# Side-chain swaps in a minibinder against ribosomal protein S25e

The chosen site on 30S ribosomal protein S25e, from the TACK group of archaea, posed a problem of mixed chemistry. Its helices, strands and loops presented nonpolar side chains among hydroxyl groups and positive charges, and a binder had to cover the former without leaving the latter deprived of water or a partner.

Target sequence: MSKRRREKAESAKEAPLLSESVEVRVLSPEIVKAVEKAVSRMKVITPYSVASSLKIPMSTAKKALRALEDEGKISPVVKSWKIVIYARGRGGE

Starting 94-residue minibinder: DEDEEEFLKMKKLDKKMKKFLKKEIGPIVSPELLEIMTEVMFAVYLAVKGEGDVDEKKVEKMFKLIFNVDGVKISEKHIKLLIKAFLKYAKLNQ

All structures and binding effects were computed rather than measured. Each trial was compared with the parent sequence, meaning the best design up to that point.

## Trial 1: L46A and A47N

The binder bearing L46A and A47N was predicted to stick about as well as the parent sequence, which was retained. In binder helix 2, Ala46 nearly lost the leucine's contact with target Ile83. Asn47 hydrogen-bonded to target Ser80, as the alanine's backbone had, and also to the Ile83 backbone. Loss and gain may have cancelled.

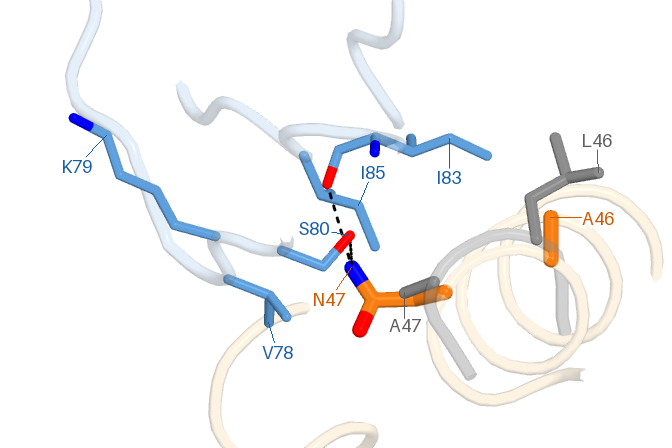
L46A and A47N near target Ser80 and Ile83, with old side chains gray, new ones orange and target residues blue. Dashes in these pictures mark polar contacts in a single prediction; only those that persist from model to model count as bonds in the text.

## Trial 2: L65K

When L65K was introduced, the modelled complex was essentially no different in strength, and the swap was dropped. Leucine and lysine alike only grazed target Val77 from helix 3, suggesting a peripheral position.

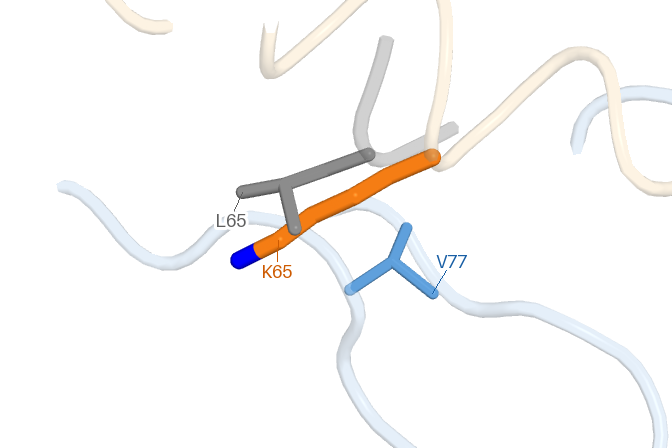
L65K beside target Val77.

## Trial 3: A43Q and F67L

The binder was altered by A43Q and F67L. Its predicted grip stayed much as it was, and neither swap was kept. Gln43 preserved the alanine's contact with target Ile85, reached target Val44 and hydrogen-bonded to target Thr46 and Ser49. These bonds may only have repaid the cost of removing water from the amide. Binder position 67 had no steady contact in either form.

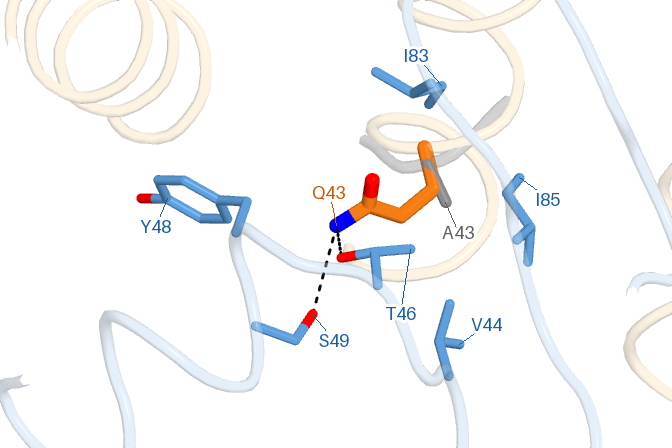
A43Q among target Val44, Thr46, Ser49 and Ile85.

## Trial 4: M10W and K49W

On this prediction, M10W and K49W left binding about the same, so the parent sequence stood. Trp10 retained the methionine's contacts with target Tyr48 and Met58 and added Ile83, while Trp49 brought a binder loop against target Lys82. The extra contact gave no evident benefit.

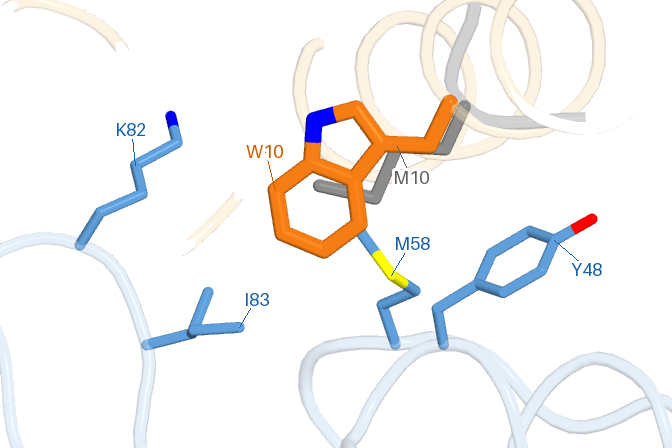
M10W near target Tyr48, Met58 and Ile83.

## Trial 5: F42Q and K49G

Swapping in F42Q and K49G left a binder predicted to be about equally good, and neither was adopted. Gln42 lay against target Tyr48 as the phenylalanine had, suggesting that an aromatic ring was dispensable here. Binder loop position 49 had no lasting contact before or after.

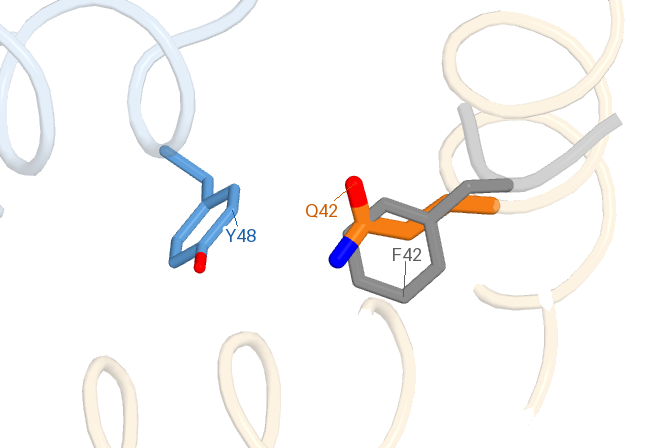
F42Q beside target Tyr48.

## Trial 6: F42M

The binder bearing F42M was computed to hold the target about as well as the parent sequence, which remained in place. Methionine also met target Tyr48. Binder Asp3 and Met10 lost interactions with target Met58 at no apparent cost.

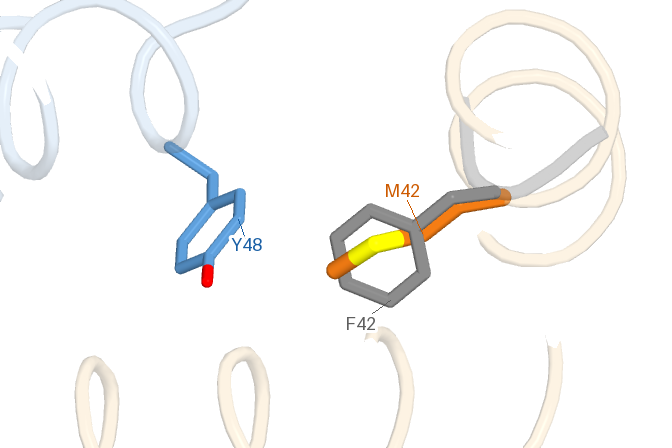
F42M beside target Tyr48.

## Trial 7: E51Y and L65M

When E51Y and L65M were introduced, predicted affinity was much the same, and both were set aside. In a binder loop, Tyr51 rested on target Ser80, whereas the glutamate had skimmed target Trp81. Met65 met target Val77 more fully than leucine had. These contacts were perhaps too exposed to matter.

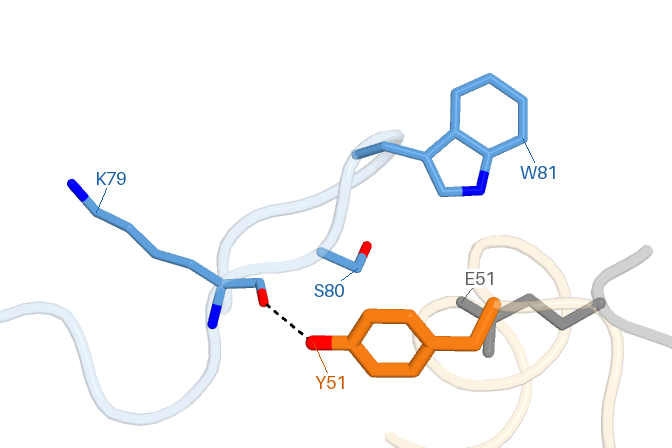
E51Y near target Lys79, Ser80 and Trp81.

## Trial 8: F42M and V44I

The binder was altered by F42M and V44I. Its modelled grip was about unchanged, and the parent sequence was kept. Binder Met42 again replaced phenylalanine against target Tyr48, and binder Ile44, though larger than valine, still only brushed target Ile85.

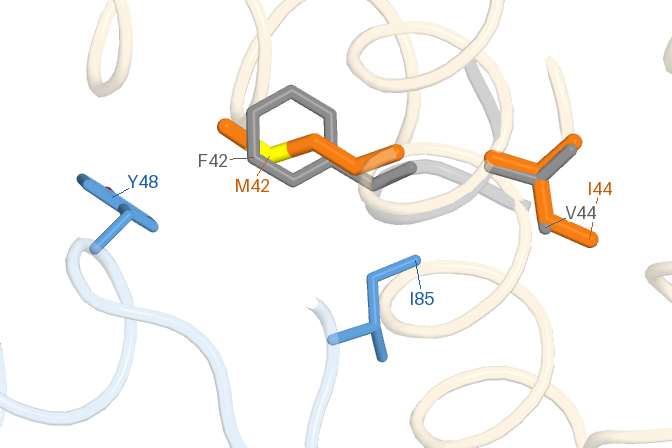
F42M and V44I with target Tyr48 and Ile85.

## Trial 9: D14M and L46V

On this prediction, D14M and L46V made binding stronger, and both entered the parent sequence. In helix 1, Met14 gave up the aspartate's hydrogen bond to target Tyr48 but stayed against that residue, now joined by binder Lys11. Val46 maintained the leucine's contact with target Ile83. A nonpolar side chain may have suited the tyrosine ring better than a partly buried charge, although neither swap was tested alone.

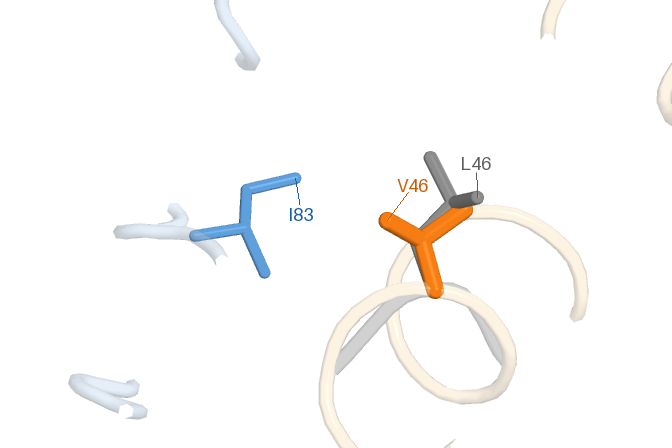
L46V beside target Ile83.

## Trial 10: K11E

Swapping in K11E gave a binder expected to be about equally good, and it was not carried forward. Both side chains leaned on target Tyr48, so the sign of the charge seemed unimportant.

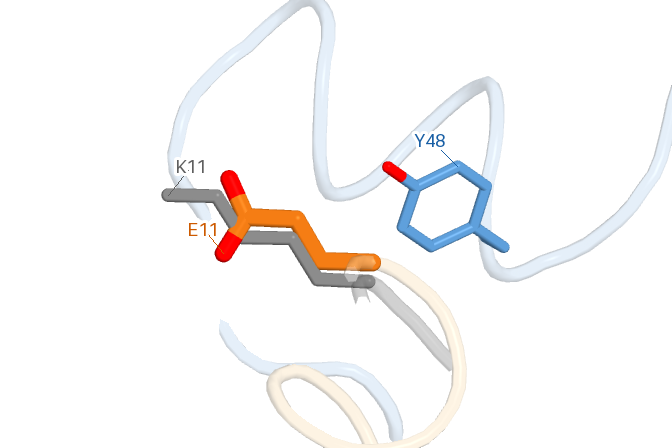
K11E beside target Tyr48.

## Trial 11: V40A and V69A

The binder bearing V40A and V69A was predicted to stick better than the parent sequence and replaced it. Binder position 40 remained at the fringe of target Val44. In helix 3, Ala69 kept the valine's contact with target Val77 but lost that with Ala87. The contacts did not explain the gain, though smaller side chains might have let the helices settle more comfortably.

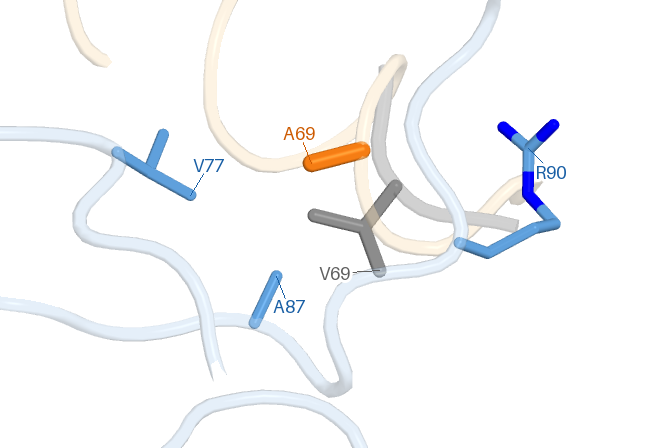
V69A near target Val77, Ala87 and Arg90.

## Trial 12: A43K and V46Y

When A43K and V46Y were introduced, the predicted complex was far weaker, and both were rejected. Binder Ala43 and Val46 had sat against target strand residues Ile85 and Ile83, but the variant could not be placed reliably. Added charge or bulk on this nonpolar patch was a plausible cause, though the earlier tolerance of Gln43 argued against size alone at that position.

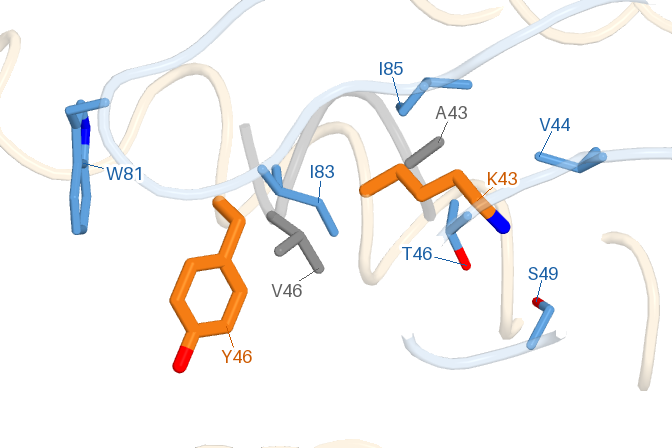
A43K and V46Y with target Thr46, Ile83 and Ile85.

## Trial 13: D3N and F7Y

The binder was altered by D3N and F7Y. Its computed grip was thereby loosened, and the pair was discarded. Asn3 kept the aspartate's hydrogen bonds to target Ser59 and its contact with Pro57, but no longer nestled against Met58 and Ser59. Tyr7 touched target Tyr48, Ala51, Ser52 and Met58, as phenylalanine had. Either the lost charge or a poorly accommodated hydroxyl could have been responsible.

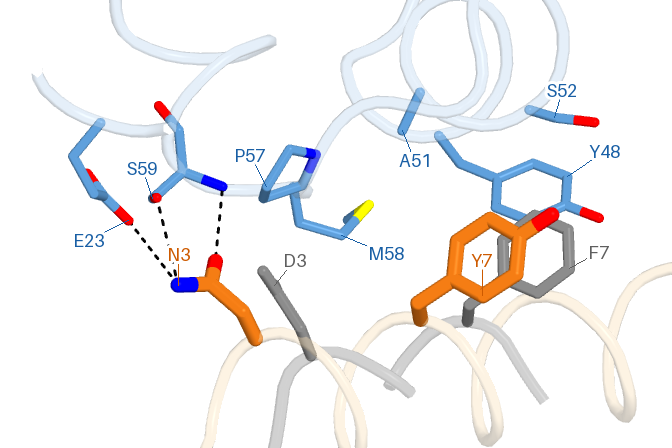
D3N and F7Y near target Tyr48, Ser52, Pro57, Met58 and Ser59.

## Trial 14: D3M and A43V

On this prediction, D3M and A43V made binding far weaker, so the parent sequence stood. No dependable binding geometry emerged. Methionine could not have reproduced the aspartate's side-chain hydrogen bonding to target Ser59, and a branched valine might have crowded target Ile85. The two effects could not be separated.

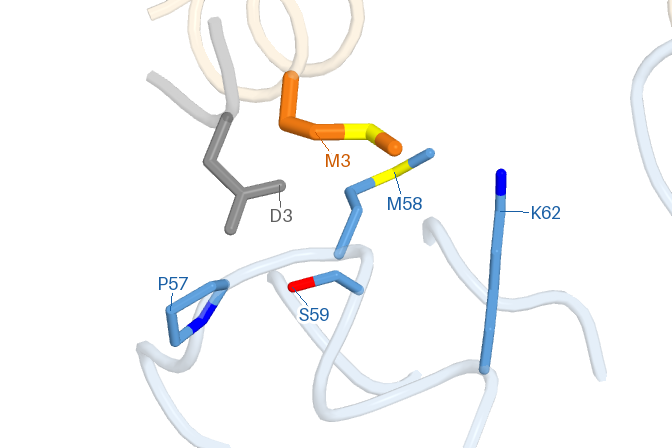
D3M with target Pro57, Met58, Ser59 and Lys62.

## Trial 15: D3F and E6I

Swapping in D3F and E6I left a binder predicted to be far weaker, and neither was kept. Its position on the target was uncertain. In the parent sequence, Asp3 had hydrogen-bonded to target Ser59, and Glu6 had touched target Met58 and formed a salt bridge with target Lys62. The nonpolar replacements probably removed a polar anchor for helix 1.

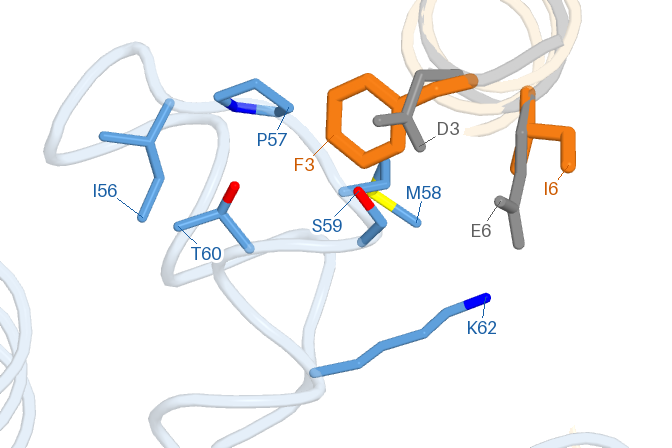
D3F and E6I, with the variant laid onto the earlier design's pose, near target Met58, Ser59 and Lys62.

## Trial 16: E39L

The binder bearing E39L was predicted to stick better and became the parent sequence. Like the glutamate, Leu39 in helix 2 lay against target Val44, and binder Asp70 gained a hydrogen bond to that valine's backbone. Leucine presumably covered this nonpolar loop residue without the cost of taking a carboxylate out of water.

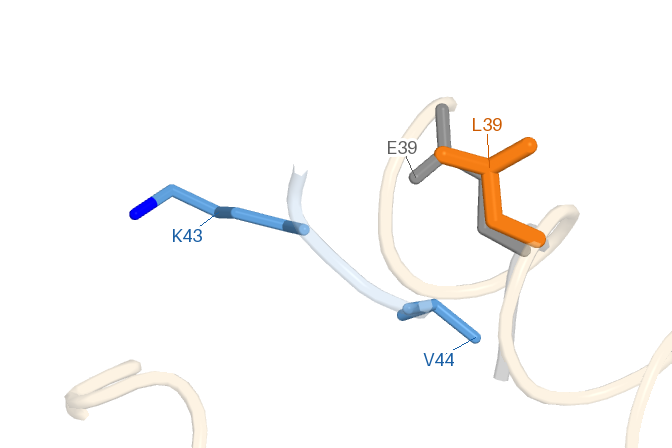
E39L near target Lys43 and Val44.

## Trial 17: D1Q and M14H

When D1Q and M14H were introduced, the modelled complex was weaker, and both were dropped. Binder position 1 had no steady contact either way. His14 kept the contact with target Tyr48 and added a hydrogen bond, while binder Ala69 lost target Val77. As with Asp14, a polar partner seemed to suit the tyrosine less than methionine, although D1Q might have contributed.

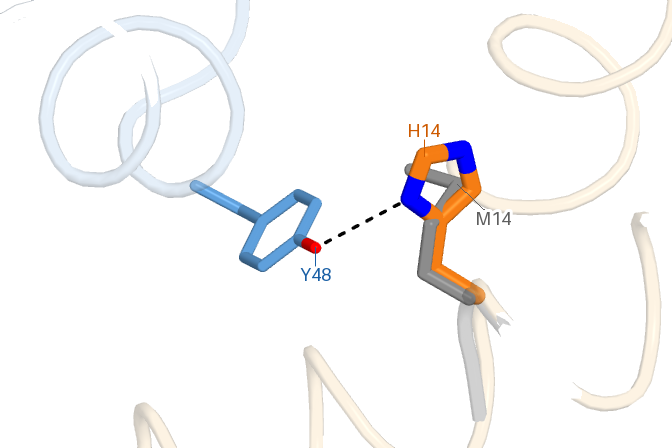
M14H beside target Tyr48, with the old binder laid onto the new pose.

## Trial 18: M14G

The binder was altered by M14G. Its predicted grip loosened, so Met14 was retained. Glycine lost the contact with target Tyr48, and binder Ile66 and Asp70 lost their interactions with target Val44. This lone swap supported a role for the methionine side chain, though glycine may also have destabilized helix 1.

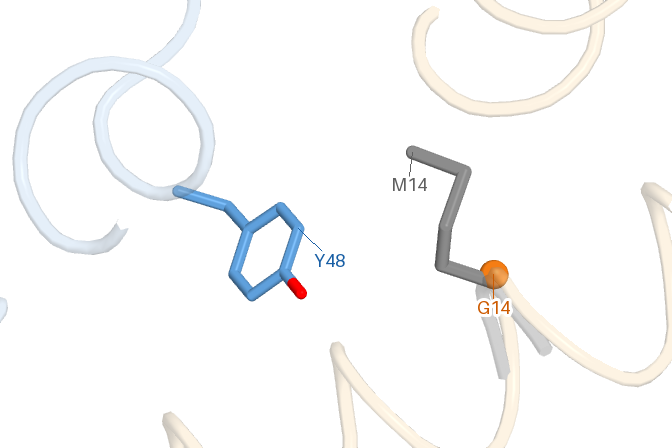
M14G beside target Tyr48.

## Trial 19: L65K and D70I

On this prediction, L65K and D70I made binding weaker, and neither was adopted. Lys65 gained a hydrogen bond to the backbone of target Val77. Ile70 touched target Lys43 and Val44 but lacked the aspartate's bond to the Val44 backbone, and binder Ile66 shifted from target Val44 and Ile85 to Val77. Since L65K alone had been neutral in an earlier parent sequence, D70I was the likelier cause.

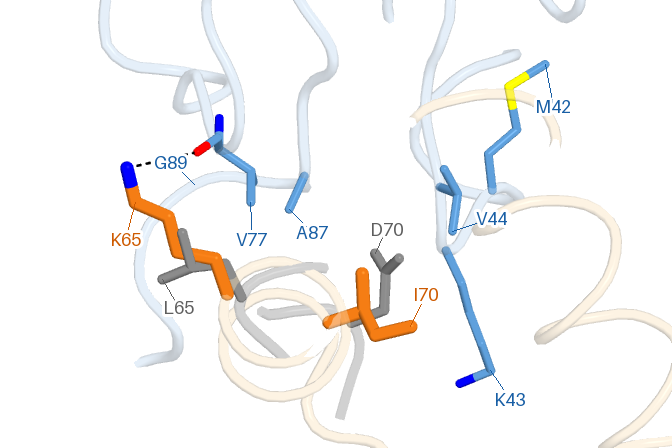
L65K and D70I near target Lys43, Val44 and Val77.

## The best design and the target's preferences

The best design arose in trial 16 and carried D14M, E39L, V40A, L46V and V69A. It was predicted to bind far better than the starting design, with a confidently modelled interface.

Final sequence: DEDEEEFLKMKKLMKKMKKFLKKEIGPIVSPELLEIMTLAMFAVYVAVKGEGDVDEKKVEKMFKLIFNADGVKISEKHIKLLIKAFLKYAKLNQ

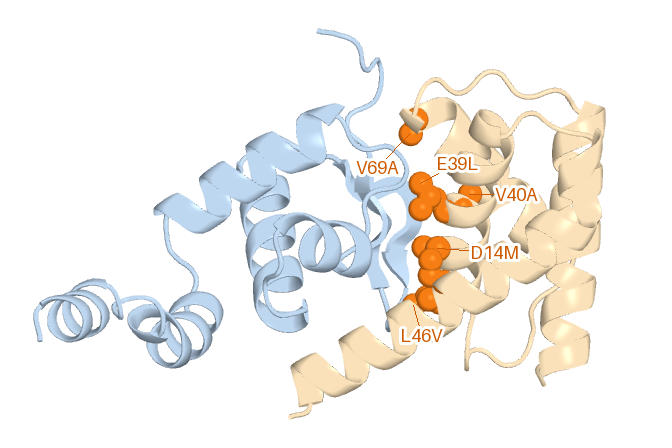
The final complex, with the target pale blue, the binder pale orange and side chains that differ from the start as orange spheres.

The predictions favored nonpolar side chains over the target's nonpolar surface: binder Phe7 and Met14 at target Tyr48, Leu39 at target Val44, and Ala43, Val46, Met62, Ile66 and Ala69 along the target's strands. Single swaps supported Leu39 and Met14, whereas the small alanines at binder positions 40 and 69 were favored as a pair. Acidic residues appeared preferable where they had specific partners, namely binder Asp3 at target Ser59, Glu6 at target Lys62, and Asp70 at target Lys43 and the Val44 backbone, although that evidence came from paired swaps.

Binder positions 10, 11, 42 and 65 tolerated the replacements tried, and extra contacts or hydrogen bonds did not assure a gain. The predictions argued against removing the acidic anchors, placing glycine or a polar residue at binder position 14, or combining charge and bulk at binder positions 43 and 46.